Designing a minibinder against a bacterial PhnB-like domain-containing protein

The binder covers a patch of helices and loops on its target, a bacterial PhnB-like domain-containing protein. On one side of the patch, a helix ends in a loop bearing a proline. On the other, a loop leads into a helix rich in charged side chains.

Target sequence: MAQMSTCLWFATEAQEAAEFYCSIFPDSRVRAVDPSPIDTPGPQAGDVLTVEFELDGRLFVALNGGASPEYTDAVSLEIRCDTQKELDHYWDRLLAGGGREVQCGWLIDRYGVRWQVTPHMLYDLARGDDPEAARRAFTAMMSMVKLDVATLEAAARGD

Starting binder, 76 residues: GLEDVDFEKLYNEAKEIVKNGIDKKIIEQVMDLADSYFEKAGFDAFASVSEDGLSVTIAAFADDGEQVWFDVEVNQ

In silico complex, binder last:
């Protein structure tokens, strides 16, 4: 069975970025720091080429590609949160050091990587048997930047 | 600091809370419990449910990025 990983491209910051993400996610660690065997447009031979790391049991690779990456909204990393405190934790820490707020729980971190920090209750509503509650919650979400669980719950109830 | 946190007592109390399963009410009780232990140490705590739904991760973070985390399993 093939092992899948998510590769994130950086100009030269691969190790710094891996350590940044591991400082935010519990149950995370850097697994390996691998030097380049050859000169590349990014690292010279012997310099860091890739860093393998895990976030919440998922395999990632940070790659030093030399040129600055161009991330888009077409691909994002989603964190589903059980509580507002968990949501606040990821939101605030992913934005640190030069991140940017977007809309509807989206943010762009200091490296340009796109994240969604989303409460589980929205998925529960979308999959539930009350389409009007889901409609109200999703409508409320459309006018938010950072998502607020209490506000979304109140909207779902019709408050 | 973390030296002021009784991790064994916290773990045992959290284990009692989750012994019969995890739902939204239970996760909030675990979060409140964890916060009561970590607040004095200067950490903000939260709890999250594992992907398989059989454990809760308690995690606590200080403003400087120092962290601690551990899992509490249902029915042990």
């Amino acid at each position: 069975m093939a092992q899948m990983s998510t590769c994130l491209w950086f100009a030269t910051e691969a190790q710094e970025a891996a350590e940044f993400y591991c400082s935010i996610f519990p149950d995370s660690r850097v697994r390996a720091v691998d030097p380049s065997p050859i000169d590349t447009p990014g690292p010279q031979a012997g310099d860091v080429l890739t860093v393998e790391f895990e976030l919440d049991g998922r395999l990632f690779v940070a790659l030093n590609g030399g040129a600055s990456p161009e991330y888009t909204d077409a691909v994002s990393l989603e964190i589903r949160c059980d509580t507002q405190k968990e949501l606040d934790h990821y939101w605030d820490r992913l934005l640190a050091g030069g991140g940017r707020e977007v809309q509807c729980g989206w943010l762009i971190d200091r490296y340009g990587v796109r994240w969604q920090v989303t409460p589980h209750m929205l998925y529960d509503l979308a999959r539930g048997d009350d389409p009007e509650a889901a409609r109200r919650a999703f409508t409320a979400m459309m006018s938010m930047v950072k998502l607020d669980v209490a506000t979304l719950e109140a909207a779902a109830r019709g408050d | 600091g973390l030296e002021d946190v009784d991790f064994e007592k916290l773990y045992n109390e959290a284990k009692e809370i989750v012994k019969n399963g995890i739902d939204k009410k239970i996760i909030e009780q675990v979060m409140d419990l964890a916060d009561s232990y970590f607040e004095k140490a200067g950490f903000d705590a939260f709890a999250s449910v594992s992907e398989d739904g059989l454990s809760v991760t308690i995690a606590a973070f200080a403003d400087d990025g120092e962290q601690v985390w551990f899992d509490v399993e249902v029915n042990q």

At the start, the binder's first strand makes backbone hydrogen bonds to target Asp82 and Lys85, and its second helix forms salt bridges with target Lys85 and Glu153. The rings of binder Phe46, Phe61 and Trp69 lie across the region around target His89 and Pro26.

All structures and outcomes here come from computation, and none from measurement. Each round mutates the baseline, meaning the best design so far. Target residues are marked as such, and all others belong to the binder.

Problem 1. Ala45 to Val and Ala47 to His alter the first strand. The Ala45 backbone hydrogen-bonds to target Lys85, while Ala47 only grazes target Asp82 and Glu86. What happens?

Solution. The pair is predicted to destabilize the complex severely and is dropped. No reliable binding arrangement emerges. Larger side chains may crowd the strand, but neither is tested alone.

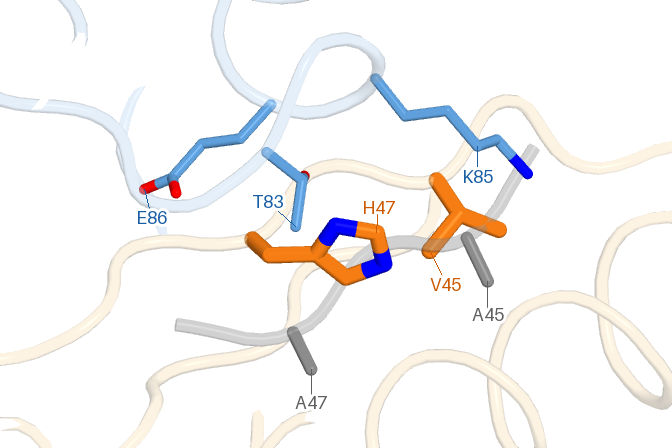
Ala45 to Val and Ala47 to His are overlaid on the baseline pose near target Thr83, Lys85 and Glu86, with old side chains gray, new ones orange and target residues blue. The close-ups each come from a single predicted structure, whose polar contacts are dashed; some don't hold up in repeat predictions, and the text doesn't count them.

Problem 2. Phe61, on the second strand, rests against target Ile24, Pro26, His89 and Arg93. How does Phe61 to Glu fare?

Solution. Predicted affinity falls sharply, so Phe61 stays. The variant cannot be placed with confidence. A carboxylate probably cannot replace a broad nonpolar ring here, even with an arginine nearby.

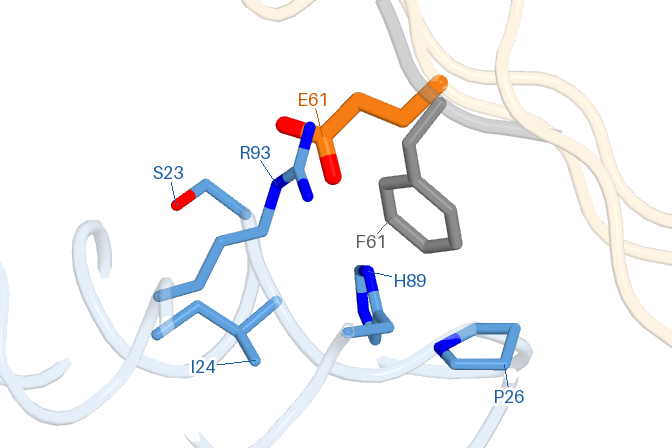
Phe61 to Glu is overlaid on the baseline pose near target Ile24, Pro26, His89 and Arg93.

Problem 3. Phe46, on the first strand, lies against target Lys85, Glu86, His89 and Tyr90, while Ala47 makes little contact. What follows from Phe46 to Asn with Ala47 to Leu?

Solution. The combination is computed to be highly unfavorable and is discarded. Its placement is uncertain. Losing the ring's coverage of the target helix is a plausible cause, though leucine may contribute.

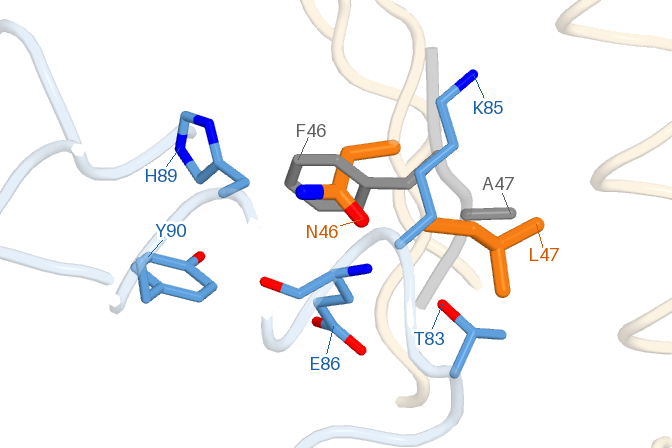
Phe46 to Asn and Ala47 to Leu appear with target Lys85, Glu86, His89 and Tyr90.

Problem 4. Glu28, on the second helix, has no lasting target contact, and Gly65, on the third strand, brushes target Ser23. What do Glu28 to Tyr and Gly65 to Asp do?

Solution. They are predicted to stabilize the complex, and both enter the baseline. Tyr28 settles against target Thr83, and Asp65 forms a salt bridge with target Arg93. The added packing, the charge pairing or both could explain the gain.

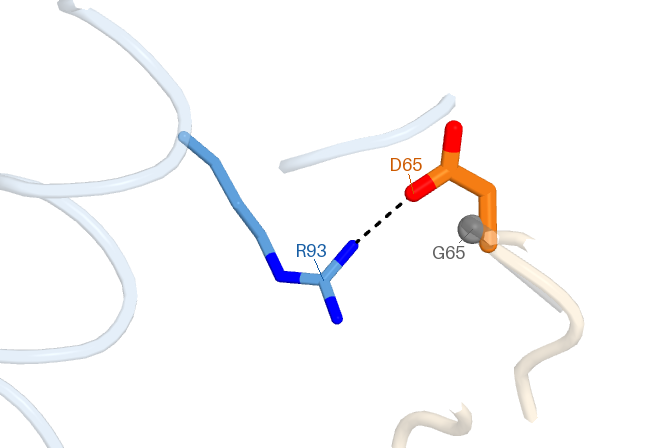
Gly65 to Asp appears with target Arg93.

Problem 5. This round combines Tyr28 to Trp, Asp44 to Glu and Ala45 to Tyr. Tyr28 touches target Thr83, and Asp44 skims target Lys85, the partner of the Ala45 backbone. What is the effect?

Solution. The set is predicted to be very damaging, and the baseline stands. No dependable pose results. All three side chains grow, so crowding is possible, but its location is unknown.

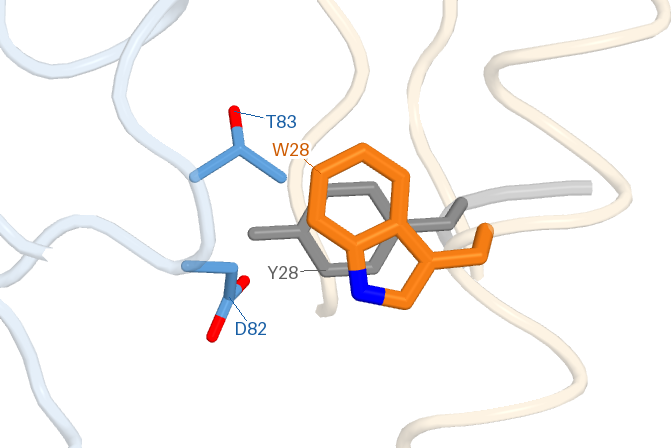
Tyr28 to Trp is overlaid on the baseline pose near target Asp82 and Thr83.

Problem 6. Ala45 bonds to target Lys85, Thr57 on the second strand has no regular partner, and Phe61 covers target Ile24, Pro26, His89 and Arg93. How do Ala45 to Ile, Thr57 to Asp and Phe61 to Lys fare?

Solution. Predicted affinity falls steeply, and none is kept. The binding geometry is unresolved. Designs with either charge at position 61 have now fared badly, suggesting a need for nonpolar surface, although the other mutations cloud this case.

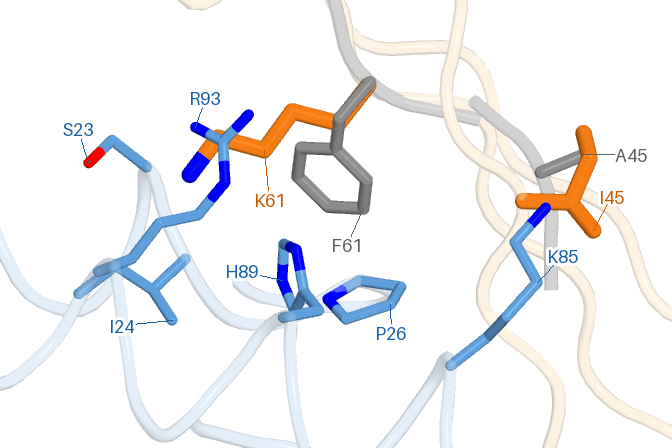
Phe61 to Lys and Ala45 to Ile are overlaid on the baseline pose near target Ile24, Pro26, Lys85, His89 and Arg93.

Problem 7. The backbone of Ala62, on the second strand, hydrogen-bonds to target Arg93, while Ala47 and Thr57 make little or no contact. What comes of Ala47 to Ser, Thr57 to Ile and Ala62 to Asp?

Solution. Computed to be strongly unfavorable, the trio is dropped. There is no trustworthy structure to explain why. An acid placed near an arginine does not guarantee a useful salt bridge.

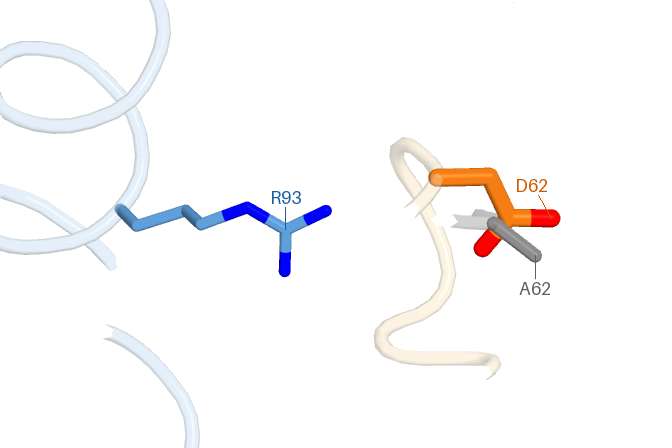
Ala62 to Asp appears with target Arg93.

Problem 8. Val49, on the first strand, meets target Asp82 through both packing and a backbone hydrogen bond. Phe7, in the first helix, and Gly53, in a loop, lack steady target contacts. What do Phe7 to Leu, Val49 to Ala and Gly53 to Lys bring?

Solution. Predicted affinity rises, and all three are carried forward. Ala49 keeps only the hydrogen bond, while Ile27 of the second helix now leans on target Asp82. Leu7 and Lys53 find no steady partner. Alanine may let the helix approach, though its effect is not isolated.

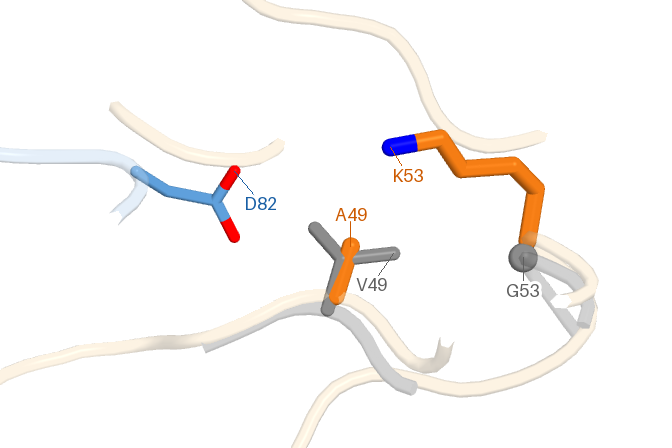
Val49 to Ala and Gly53 to Lys appear with target Asp82.

Problem 9. In this baseline, Asp44 on the first strand has no persistent target contact. What does Asp44 to Met do?

Solution. It is predicted to destabilize the complex greatly, so Asp44 remains. No credible pose is found, and the contacts do not explain the loss. Aspartate might support the local fold or complement nearby target Lys85.

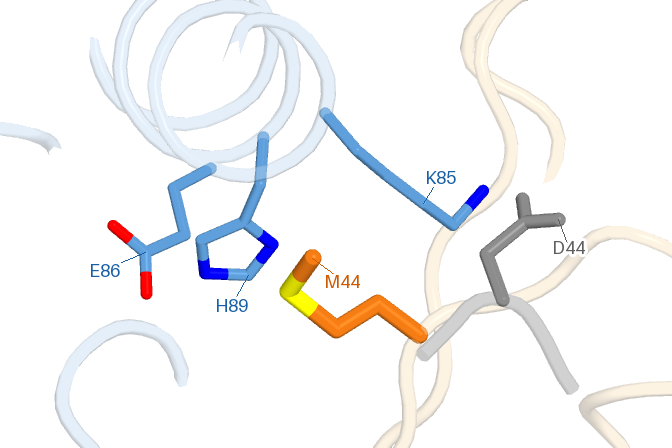
Asp44 to Met appears with target Lys85, Glu86 and His89.

Problem 10. Ile27 and Tyr28 sit against target Asp82 and Thr83, respectively. What is the result of Ile27 to Ser with Tyr28 to Arg?

Solution. The pair is predicted to be severely damaging and is set aside. The binder has no well-defined position. A small polar residue and a flexible charged one probably cover this target loop poorly.

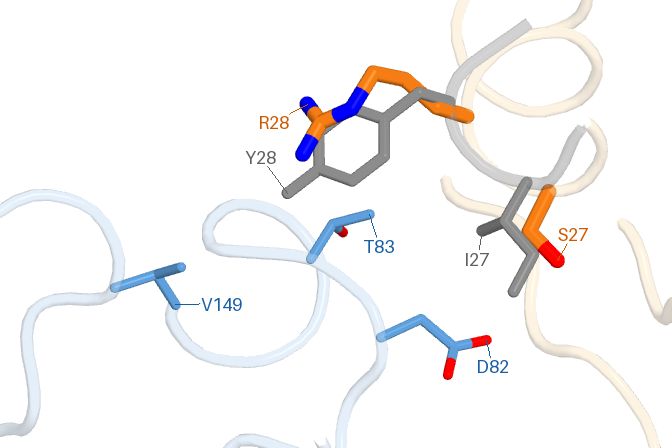
Ile27 to Ser and Tyr28 to Arg appear with target Asp82, Thr83 and Val149.

Problem 11. Ser48, on the first strand, hydrogen-bonds to target Glu86, and Glu51, in a loop, forms a salt bridge with target Arg58. How do Ser48 to Asp and Glu51 to Asp fare?

Solution. Predicted affinity falls far below the baseline, and neither is kept. The docking is unreliable. Asp48 may repel target Glu86 where serine could donate a hydrogen bond, and the shorter Asp51 may miss its partner.

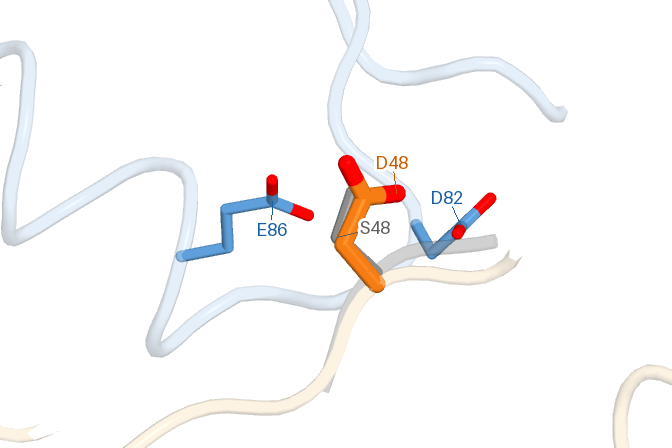
Ser48 to Asp appears with target Asp82 and Glu86.

Problem 12. Ala49 holds target Asp82 through a backbone hydrogen bond. What happens with Ala49 to Ile?

Solution. The mutation is computed to be unfavorable, so alanine stays. Ile49 keeps the bond and presses against target Asp82, but Ile27 loses its contact there. Valine showed the same pattern, suggesting that a branched side chain here competes with Ile27 for space.

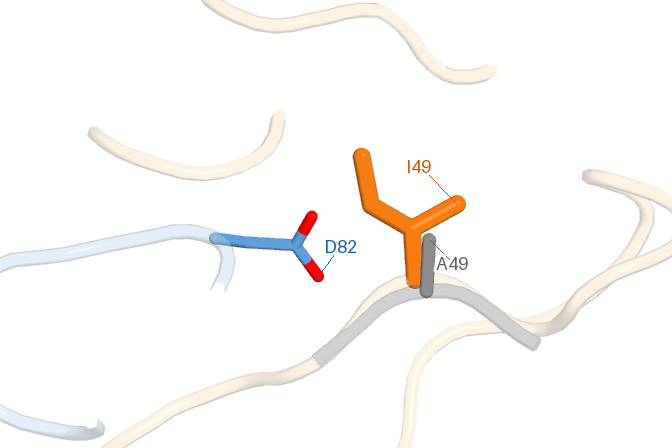
Ala49 to Ile appears with target Asp82.

Problem 13. Ile27 contacts target Asp82, and Tyr28 contacts target Thr83. What follows from Ile27 to Val and Tyr28 to Glu?

Solution. Predicted affinity falls, and the baseline holds. Val27 still reaches target Asp82, but Glu28 has no steady contact, and the salt bridge from Asp65 to target Arg93 disappears. This suggests that the tyrosine is useful, without isolating it.

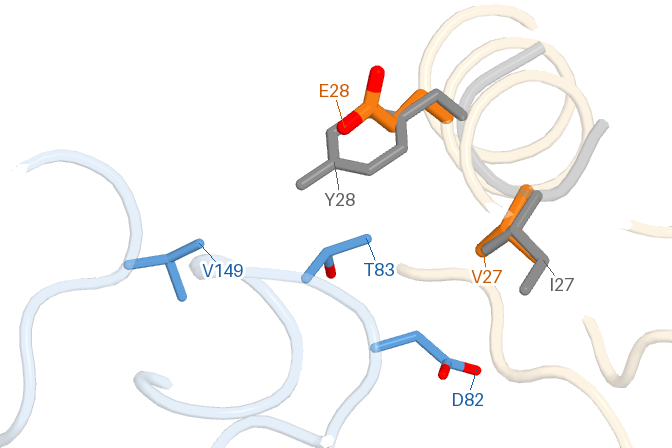
Ile27 to Val and Tyr28 to Glu appear with target Asp82, Thr83 and Val149.

Problem 14. Phe46 covers target Lys85, Glu86, His89 and Tyr90, while Phe61 now lies on target His89 and Arg93. What do Phe46 to Asn and Phe61 to Met do?

Solution. They are predicted to destabilize the complex heavily and are discarded. No convincing arrangement remains. Methionine is nonpolar, but losing both flat rings probably removes too much packing around target His89.

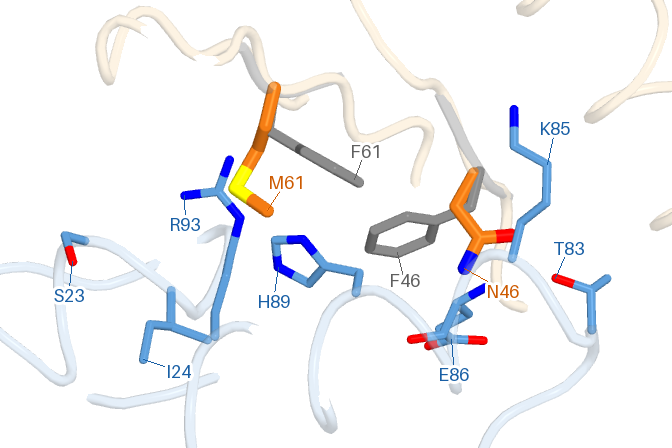
Phe46 to Asn and Phe61 to Met are overlaid on the baseline pose near target Ile24, Lys85, Glu86, His89 and Arg93.

Problem 15. Met31, on the second helix, touches target Thr83 and Lys85. Ala45 bonds to that lysine, and Ala59, on the second strand, meets target Pro26. How do Met31 to Ile, Ala45 to Trp and Ala59 to Lys fare?

Solution. This set is computed to be very unfavorable and is not adopted. Its pose is uncertain. Large residues replacing two interface alanines may hold the sheet away from the target.

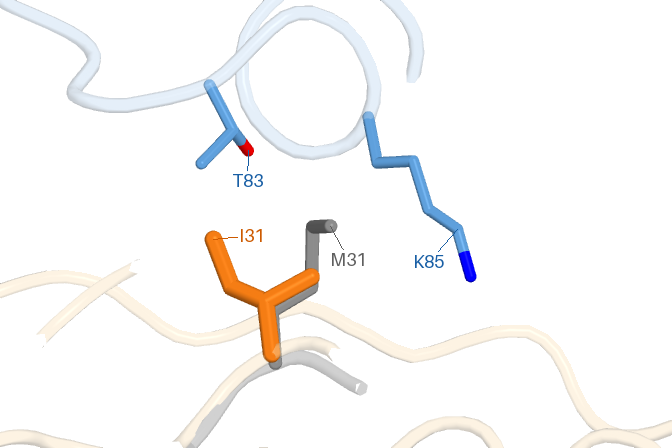
Met31 to Ile is overlaid on the baseline pose near target Thr83 and Lys85.

Problem 16. Met31 lies against target Thr83 and Lys85. What is the effect of Met31 to Glu?

Solution. The mutation is predicted to be advantageous and joins the baseline. Glu31 preserves both contacts and adds a hydrogen bond to target Thr83. Its methylene groups probably stand in for methionine while its carboxylate suits the polar surroundings.

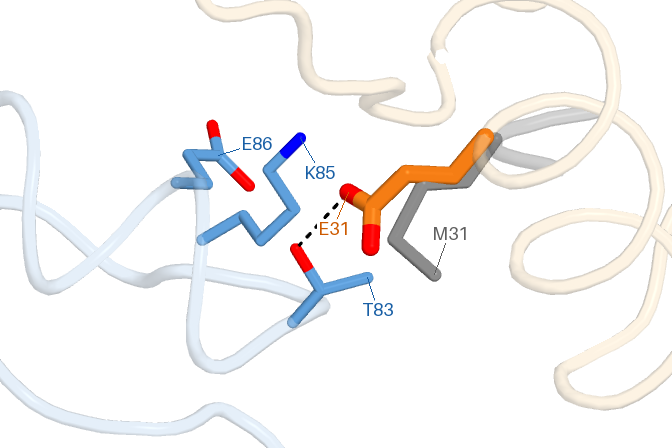
Met31 to Glu appears with target Thr83, Lys85 and Glu86.

Problem 17. Ala59 rests on target Pro26, and Asp65 pairs with target Arg93. What comes of Ala59 to Leu and Asp65 to Ala?

Solution. Predicted affinity falls sharply, and both are dropped. Leu59 still touches target Pro26, but the salt bridge is gone. Phe61 also loses its packing against target Pro26, as does Asp35 against target Lys85. Both the lost charge and displacement by leucine could matter.

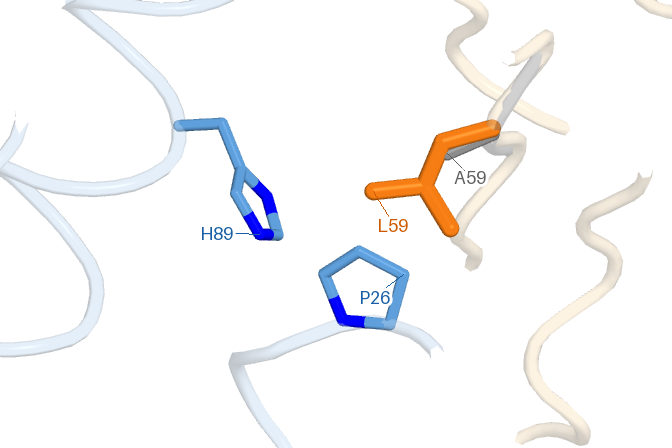
Ala59 to Leu appears with target Pro26 and His89.

Problem 18. Ala45 bonds to target Lys85, Lys53 grazes target Asp82, and Asp65 pairs with target Arg93. What do Ala45 to Asp, Lys53 to Phe and Asp65 to Asn bring?

Solution. Together they are predicted to be highly damaging, leaving the baseline unchanged. No reliable complex is modelled. Neutral asparagine cannot form the salt bridge, though the other mutations may share responsibility.

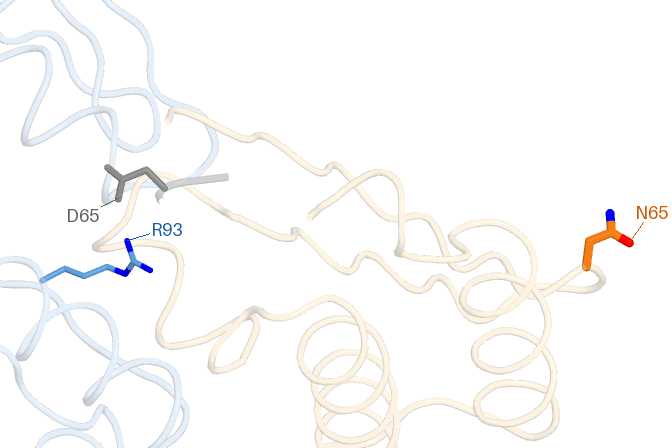
Asp65 to Asn is overlaid on the baseline pose near target Arg93.

The best design overall comes from round 16: GLEDVDLEKLYNEAKEIVKNGIDKKIIYQVEDLADSYFEKAGFDAFASASEDKLSVTIAAFADDDEQVWFDVEVNQ

It carries Phe7 to Leu, Glu28 to Tyr, Met31 to Glu, Val49 to Ala, Gly53 to Lys and Gly65 to Asp. Its predicted affinity is far above that of the start, and its interface is modelled with confidence.

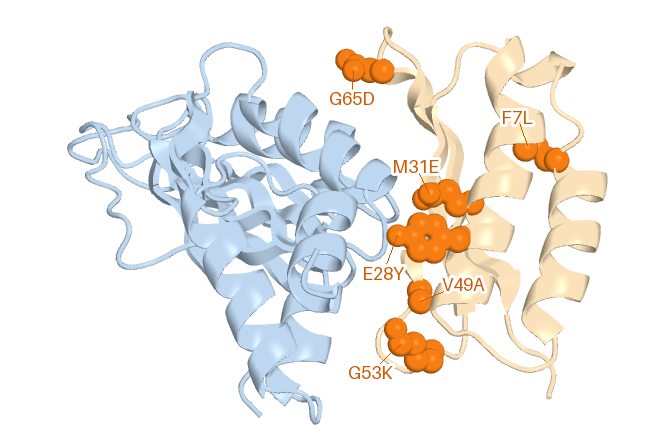
The final complex shows the target in pale blue and the binder in pale orange, with side chains that differ from the start as orange spheres.

For this target, the predictions favor an aromatic center. Phe46 and Phe61 cover the area around target Pro26 and His89, with the untested Trp69 alongside. Around them, the favored design matches the target's charges: Asp65 with target Arg93, Asp35 with target Lys85, and Lys24 with target Glu153. At target Asp82 and Thr83, the predictions favor nonpolar Ile27, aromatic Tyr28 and a glutamate at position 31 that both packs and hydrogen-bonds.

Where the sheet meets the target, small residues are favored: alanine at positions 45, 49 and 62, whose backbones make the hydrogen bonds, alanine at 47 and 59, and serine at 48 facing target Glu86. Of these, only position 49 is tested alone. The predictions argue against adding bulk along these strands, replacing the central rings, putting an acid at position 48, or removing the acids at positions 44 and 65.